Nanobody mutations against a gammaproteobacterial BolA family regulator

The site on this BolA family transcriptional regulator from Gammaproteobacteria poses a mixed chemical problem. Its helices set hydrophobic and aromatic side chains among lysines and arginine, and a neighbouring strand exposes backbone groups. A binder has to cover the nonpolar surface without stranding these charged and polar groups away from water or a partner.

The target sequence, possibly one domain of the protein: MSIQQSINASLKESFNPTELIIKNQSHLHKNHDEYRENSHFSVTIVSKCFEGISRINRHKMVYNSLRALLKKNIHALKIKAMTPQEYS

The starting nanobody: QVQLVEYGGGSVQAGGYLRLSCVASGSTFTIIYTGWYRQAPGKERELVASITDDGSTDYADSVKGRFTISRDNAKNTVYLQMNSLKPEDTAVYYCAALVFRDELGAYWGQGTQVTVSS

Predicted structure:
Amino acid sequence: MSIQQSINASLKESFNPTELIIKNQSHLHKNHDEYRENSHFSVTIVSKCFEGISRINRHKMVYNSLRALLKKNIHALKIKAMTPQEYS
Amino acid sequence: QVQLVEYGGGSVQAGGYLRLSCVASGSTFTIIYTGWYRQAPGKERELVASITDDGSTDYADSVKGRFTISRDNAKNTVYLQMNSLKPEDTAVYYCAALVFRDELGAYWGQGTQVTVSS
């Protein structure tokens, strides 16, 4: 299972998101170590689970859901967690 | 803009010790996770030890009992105490952090060489 597939599966199970957008953006970065495939992921996750939760705490929730993956694959990763109201 | 810088690398005889430091600097940020990674020539980068903002730690099996990760929040510094060093610990050691400002992002240091001779 690719890292992108693993992120997708974990976040769907944990948050039942209304939107989940995962982009591999390695080709857009110019640092030598950032040209590796799968090294620059941008993740947008939209879920009702984040309603009433501070921005830092919802990002901690996402980190905890991906803990094992992030420890092994922490390369220029960017995560944005939003409520459905913030997304629309 | 968060910048991570590693200190404390060098050469040591087998059985020796080193302490690495990862110093974080920049404007307002919150660090959620810091990990020490290493990469030997011709090998993939591997996690050595990690610490989260709640104090939870994790270690690779190959370093358990020999390495200790710790954090000094007043100095924005994470340490890796490496005891009982072995030639197979020879690698470039990197710190990496997951940092929150307005979204969660990863940052890496440039690395510090550790060489353990028999």

Every structure here is predicted, and every outcome is inferred from those structures, not measured. Numbering is sequential along each chain and follows no antibody scheme. Each trial mutates the template, meaning the best nanobody so far, which is replaced only when a variant comes out ahead.

1. T52S removes a methyl group from Thr52 in the binder's CDR2, which rests against target Tyr63. The variant comes out far behind in the prediction. It cannot be placed reliably on the target, which suggests that this small nonpolar contact helps seat the loop.

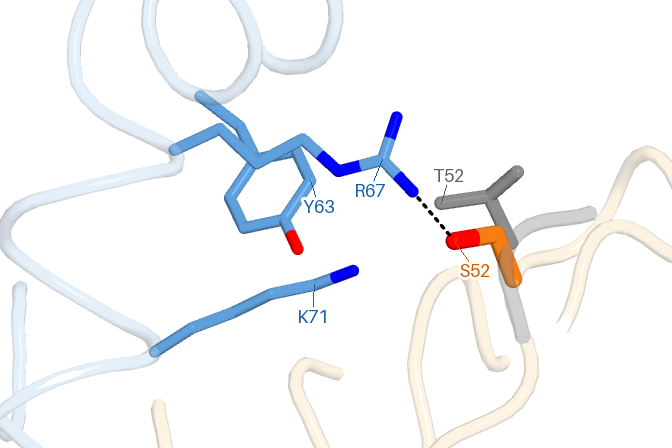
T52S, with the old side chain gray, the new one orange and target Tyr63, Arg67 and Lys71 blue. Each close-up shows one of several predicted models, with close polar atoms joined by dashes; a bond that most other predictions lack is treated as absent in the text.

2. L104M changes a CDR3 leucine that touches target His59 and Ile79 and hydrogen-bonds to Ile79, backbone to backbone. The prediction puts it about level with the template. Methionine keeps these contacts and reaches target Tyr63, while binder Asp102 loses its backbone bond to target Arg55. Another flexible hydrophobic side chain seems acceptable, but leucine stays.

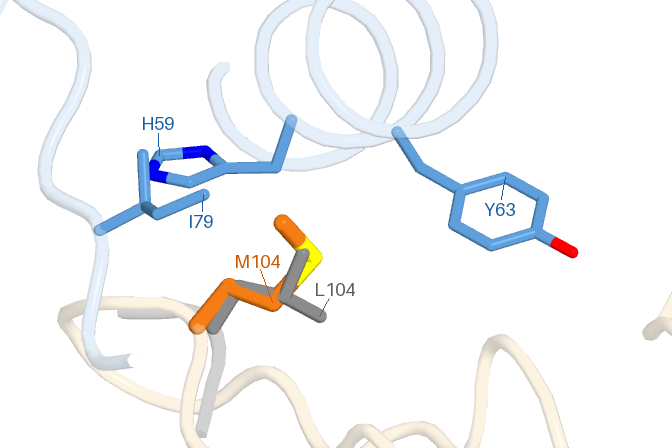
L104M beside target His59, Tyr63 and Ile79.

3. T52L/A97L enlarges binder Thr52, against target Tyr63, and CDR3 Ala97, which only grazes target Ile74. The pair falls far behind in the prediction. No dependable complex emerges; crowding is plausible, but either leucine could be responsible.

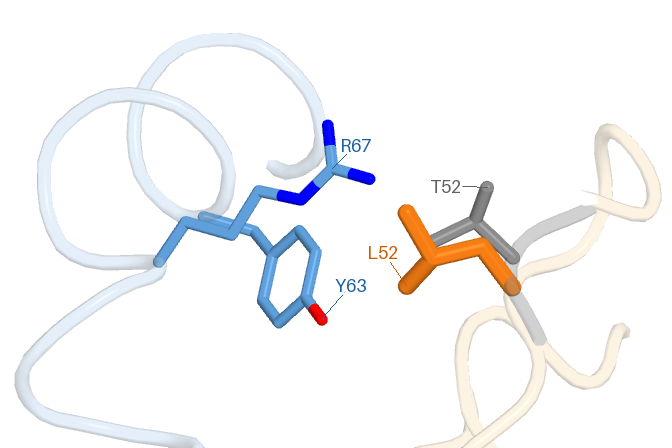
T52L near target Tyr63 and Arg67.

4. E103D/A106Y alters CDR3, where Glu103 lies against target Lys78, and Ala106 touches target Ile74, Ala76 and Leu77 and pairs with the Leu77 backbone. This variant comes out far behind. Its placement is uncertain, perhaps because a tyrosine ring is too bulky where the backbones meet.

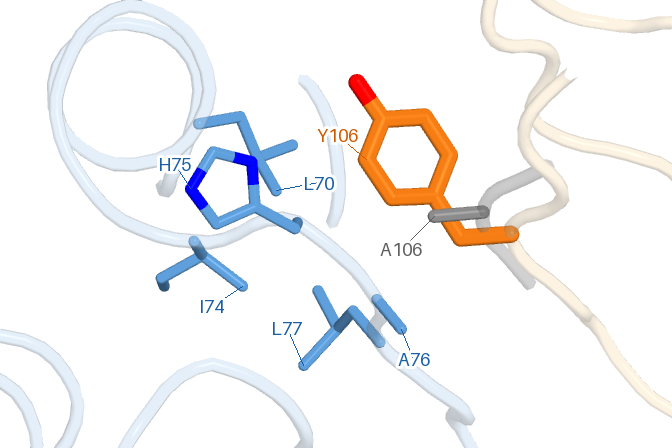
A106Y among target Leu70, Ile74, His75, Ala76 and Leu77.

5. D53N neutralizes CDR2 Asp53, which forms a salt bridge with target Lys60. In the prediction it lands far behind, without a reliable binding geometry. Asparagine is nearly the same size as aspartate, so the missing charge is the likely cause.

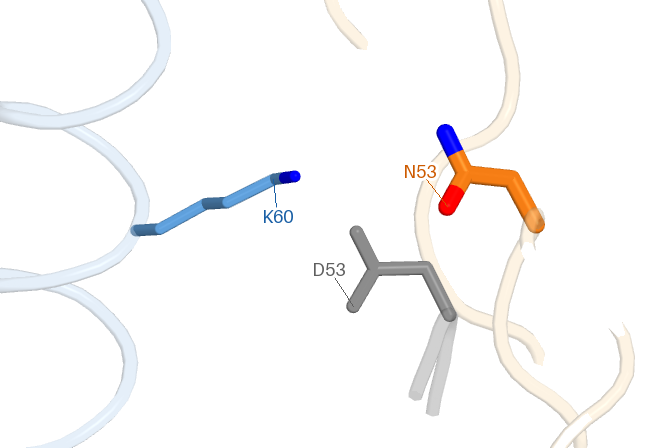
D53N next to target Lys60.

6. A96F/F100Y/A106I enlarges three CDR3 residues: Ala96 on target Ile74, Phe100 on target Arg55, Ile56 and His59, and Ala106 on target Ile74, Ala76 and Leu77. The combination comes out behind the template. The modelled complex is too uncertain to show which added bulk is unwelcome.

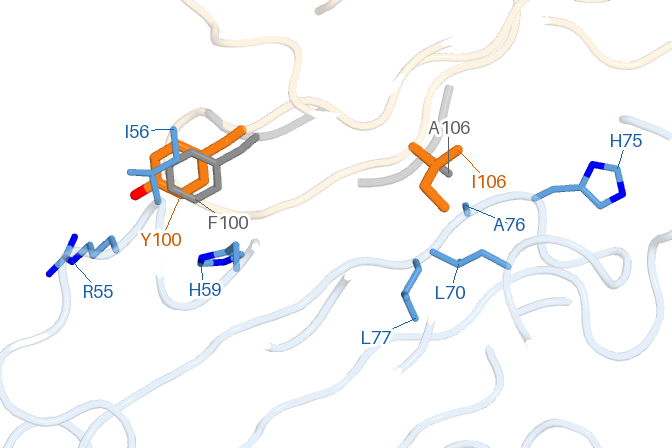
A106I and F100Y, with target Arg55, Ile56, His59, Ala76 and Leu77.

7. I32L moves the branch point of CDR1 Ile32, which contacts target Lys60 and Tyr63. The prediction is about even, so isoleucine stays. Leucine touches only Lys60; binder Tyr37 also leaves target Lys71's side, and binder Asp102 loses its bond to target Arg55. These particular contacts appear to count for little.

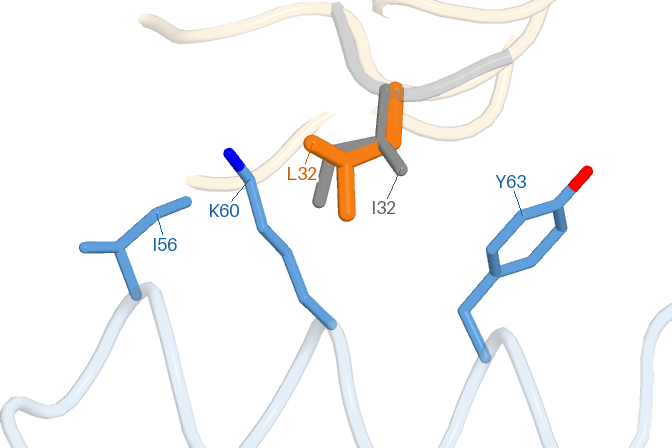
I32L beside target Ile56, Lys60 and Tyr63.

8. I32V/L98G/L104E changes binder Ile32, on target Lys60 and Tyr63; CDR3 Leu98, on target Tyr63, Leu70 and Ile74; and binder Leu104, on target His59 and Ile79. It comes out far behind in the prediction. There is no trustworthy fit, probably because the set both strips away nonpolar surface and brings a charge into it.

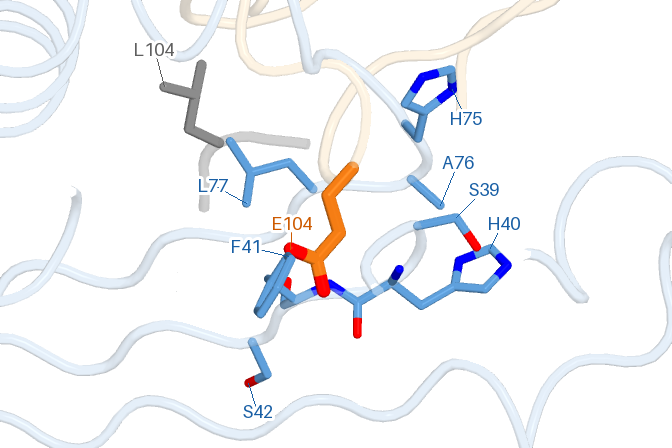
L104E, with the variant laid onto the template's pose and target Ser39 to Ser42 and His75 to Leu77 drawn.

9. Y33H/L104F/G105D replaces CDR1 Tyr33, which contacts target Tyr63, Lys71 and Ile74, along with binder Leu104, on target His59 and Ile79, and binder Gly105, which skims target Leu77 and Lys78. The prediction leaves it far behind. With no settled complex, the contacts cannot separate the effects of a smaller ring, extra bulk and a new charge.

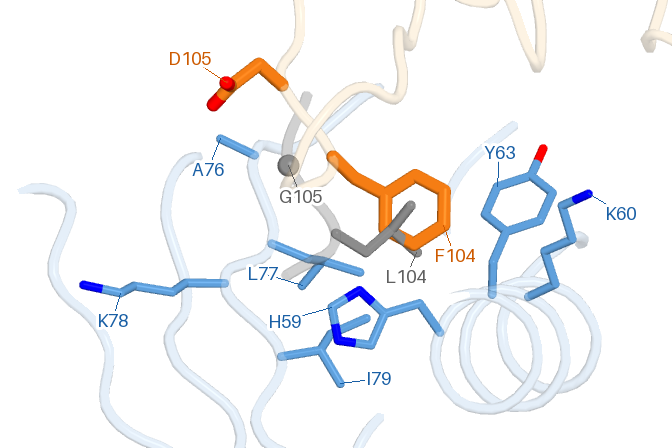
L104F and G105D, with target His59, Tyr63, Leu77, Lys78 and Ile79.

10. Y33F/D58T/A96D takes the hydroxyl from binder Tyr33, on target Tyr63, Lys71 and Ile74, replaces CDR2 Asp58, salt-bridged to target Lys71, and puts an acid at binder Ala96, on target Ile74. This set comes out behind. Its position on the target is unresolved; a carboxylate facing isoleucine is one plausible cost.

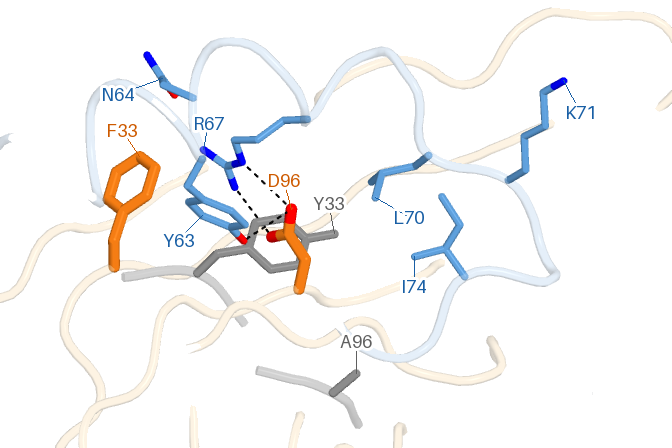
Y33F and A96D near target Tyr63, Leu70, Lys71 and Ile74.

11. G105I adds a side chain to CDR3 Gly105, which only brushes target Leu77 and Lys78. The mutation comes out ahead in the prediction and enters the template. Isoleucine lies against Lys78, and the backbone of binder Asp102 bonds to target Lys80, while binder Tyr33 and Tyr37 lose their contacts with target Lys71. A β-branched residue probably covers the lysine's hydrocarbon stem and favors an extended backbone alongside the target strand.

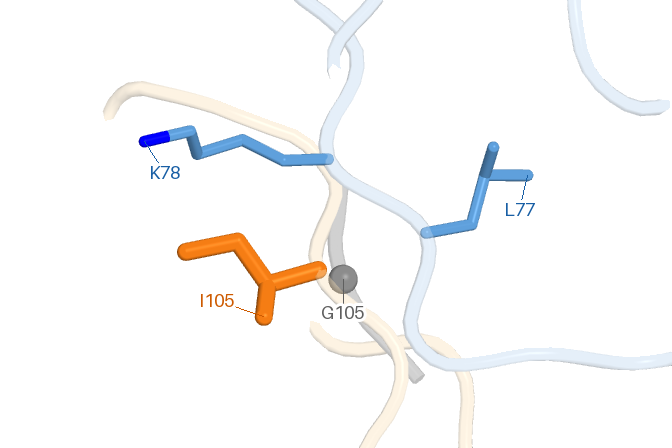
G105I beside target Leu77 and Lys78.

12. F100I exchanges the ring of binder Phe100, against target Arg55, Ile56 and His59, for a branched aliphatic group. The result is far behind the new template. No clear binding arrangement remains, possibly because branching so near the backbone fits this part of the loop poorly.

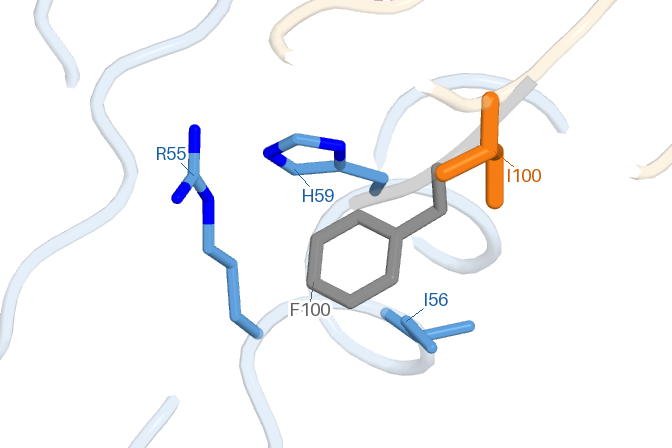
F100I facing target Arg55, Ile56 and His59.

13. Y33W/F100S enlarges binder Tyr33, now on target Tyr63 and Ile74, and shrinks binder Phe100, on target Arg55, Ile56 and His59. The pair comes out far ahead in the prediction, and both mutations are carried forward. Trp33 contacts target Tyr63 and Leu70, while Ser100 hydrogen-bonds to His59. That histidine also gains contact with binder Ile32 and a bond to the backbone of binder Leu104, although binder Asp58 loses its salt bridge. A broader ring on the hydrophobic patch and polar partners for the histidine may both help, but neither mutation is tested alone.

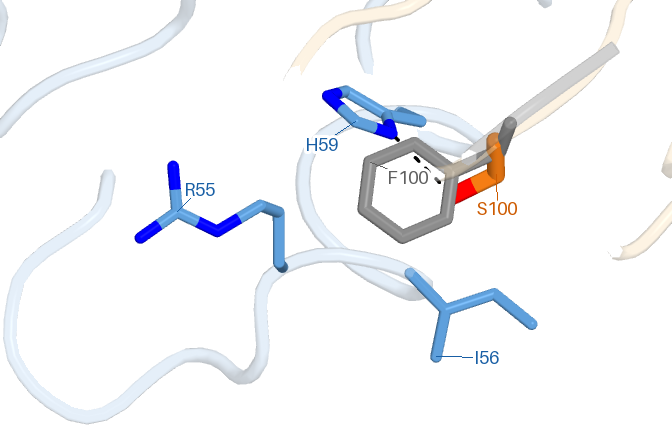
F100S facing target Arg55, Ile56 and His59.

14. L104E puts a charge at binder Leu104, which sits among target His59, Val62 and Ile79 and bonds through its backbone to His59 and Ile79. It drops far behind in the prediction, and the fit becomes unreliable. The likely penalty is burying a carboxylate in a largely nonpolar niche, which may also contribute in trial 8.

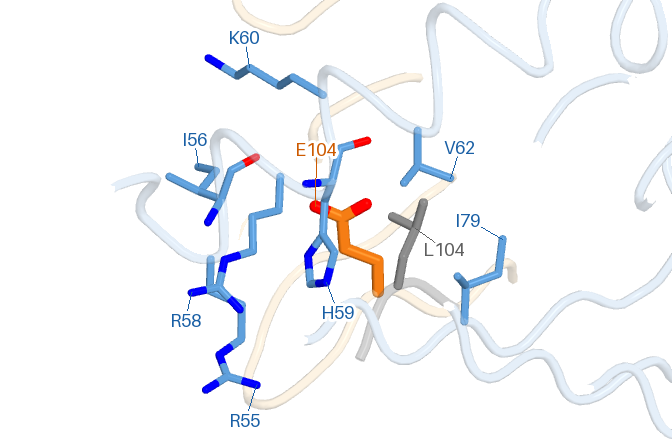
L104E, with the variant laid onto the template's pose, near target His59, Val62 and Ile79.

15. D58E/S100F lengthens binder Asp58, now only just reaching target Arg67 and Lys71, and replaces binder Ser100, bonded to target His59. The variant comes out far behind. Glu58 finds no steady partner, and Phe100 regains its earlier contacts but cannot make serine's hydrogen bond. Binder Trp33 and Tyr37 lose contacts with target Leu70, hinting that the restored ring disturbs packing some distance away.

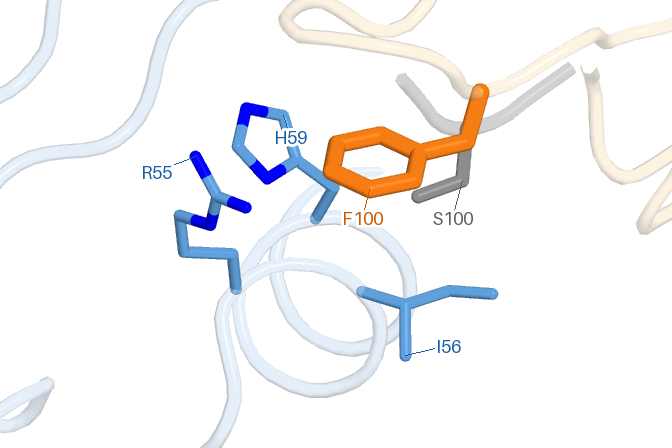
S100F facing target Arg55, Ile56 and His59.

16. W33A/E103D/L104M changes binder Trp33, on target Tyr63 and Leu70; binder Glu103, along target Lys78, Ile79 and Lys80; and binder Leu104, among target His59, Val62 and Ile79. The prediction places it far behind. The nanobody shifts: Ala33 has no steady contact, Asp103 forms a salt bridge with target Lys78, and Met104 moves to target Ile56 while keeping its backbone bond to Ile79. Losing the ring is the likeliest cause, since methionine is tolerated in trial 2, albeit on an earlier template.

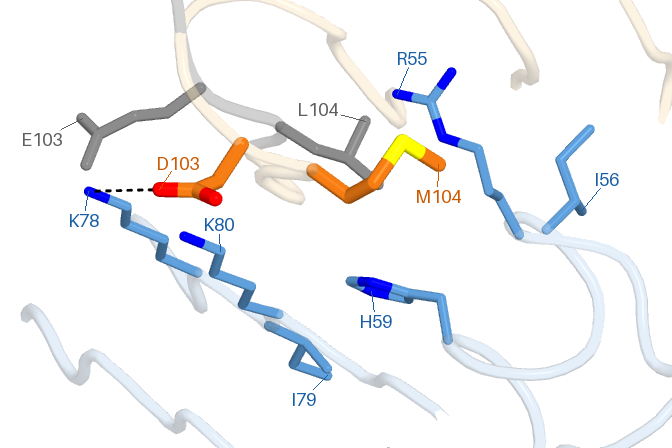
L104M and E103D, with the old binder laid onto the new pose, near target Ile56, His59, Lys78, Ile79 and Lys80.

17. T30I/D102E/A106L alters CDR1 Thr30, on target Ile56; CDR3 Asp102, whose backbone bonds to target Arg55; and CDR3 Ala106, paired with target Leu77. Together they come out ahead in the prediction, and all three join the template. Ile30 and Leu106 keep the same partners, Glu102 hardly reaches the target, and the contacts from binder Ile32 to target Ile56 and from the binder Leu104 backbone to target His59 disappear. Larger nonpolar side chains may bury more surface, but the contacts do not clearly explain the gain.

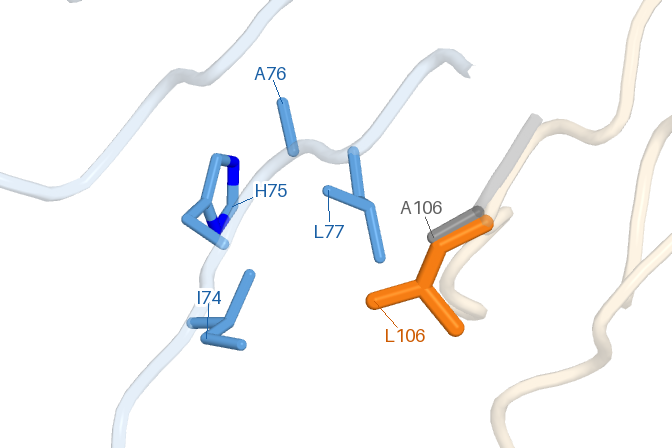
A106L beside target Ile74, His75, Ala76 and Leu77.

18. W33F/E102D/E103D shrinks binder Trp33, which touches target Tyr63 and Leu70 and hydrogen-bonds to the former. It also shortens binder Glu102, at the interface's edge, and Glu103, along target Lys78 to Lys80. The variant draws about level and is not kept. Phe33 preserves the packing without the hydrogen bond, Asp102 stays peripheral, and Asp103 forms salt bridges with both target lysines. Gains and losses may cancel, or exposed salt bridges may simply add little.

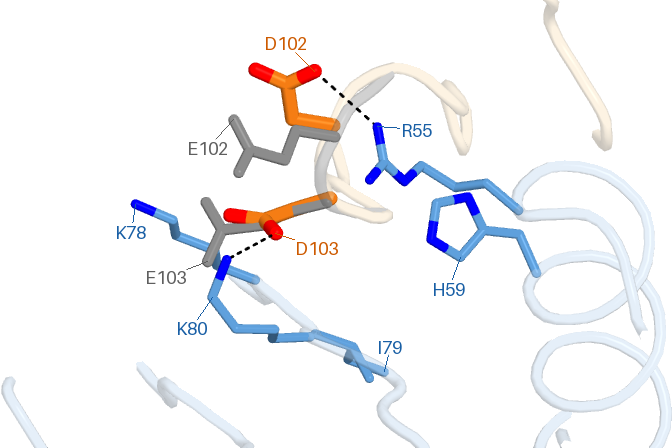
E103D and E102D near target Arg55, His59, Lys78, Ile79 and Lys80.

19. I32M/S100F/I105L replaces binder Ile32, on target His59, Lys60 and Tyr63; binder Ser100, bonded to His59; and binder Ile105, on target Lys78. It comes out far behind in the prediction. Met32 trades target Tyr63 for Ile56, Leu105 stays on Lys78, and Phe100 covers target Arg55, Ile56 and His59 without a hydrogen bond. Binder Thr52 and Leu104 lose target Tyr63 and Val62, respectively. S100F, shared with trial 15, is the main suspect, though it is never isolated.

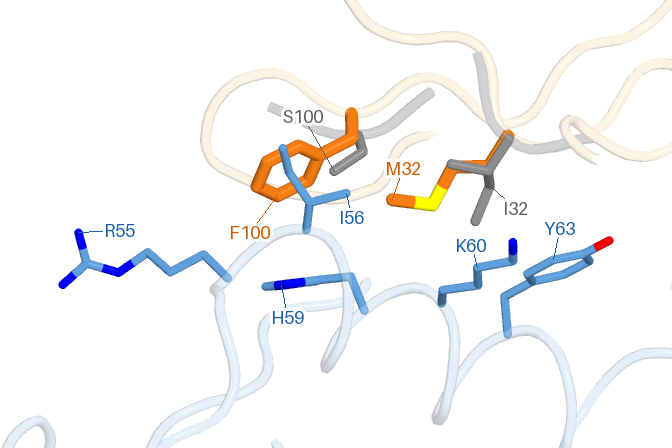
I32M and S100F, with target Arg55, Ile56, His59, Lys60 and Tyr63.

The best design overall is the template from trial 17, carrying T30I/Y33W/F100S/D102E/G105I/A106L. It comes out far ahead of the starting nanobody, and its interface is predicted with confidence.

Its sequence: QVQLVEYGGGSVQAGGYLRLSCVASGSTFIIIWTGWYRQAPGKERELVASITDDGSTDYADSVKGRFTISRDNAKNTVYLQMNSLKPEDTAVYYCAALVSREELILYWGQGTQVTVSS

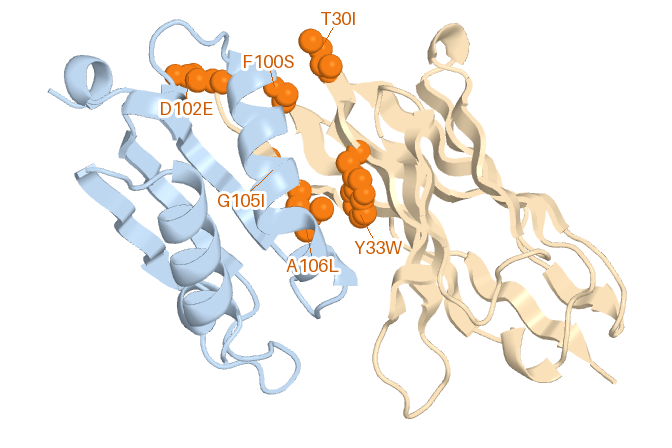
The final complex, with the target pale blue, the binder pale orange and side chains that differ from the start as orange spheres.

The predictions favor a binder whose CDR3 runs along the target strand, with positions 104 and 106 pairing with the backbones of target Ile79 and Leu77. Binder position 104 suits leucine and tolerates methionine, and isoleucine at 105, against target Lys78, is the one improvement traceable to a single mutation. Leucine at binder 106 and isoleucine at binder 30 are supported only as part of a combination.

Over the helices, the predictions favor an aromatic ring at binder 33, joining binder Leu98 on target Tyr63 and Leu70, together with a small hydrogen-bonding serine at binder 100 for target His59. In CDR2, they favor keeping Thr52 against target Tyr63 and the charge of Asp53 opposite target Lys60. Other salt bridges seem less valuable: the one from binder Asp58 vanishes during a large gain, and those from binder Asp103 come with no net benefit.

The clearest things to avoid, each predicted to do poorly on its own, are glutamate at binder 104, asparagine at 53, serine at 52 and isoleucine at 100. Combined mutations also argue against removing the ring at binder 33, or restoring phenylalanine at 100 once Trp33 is in place.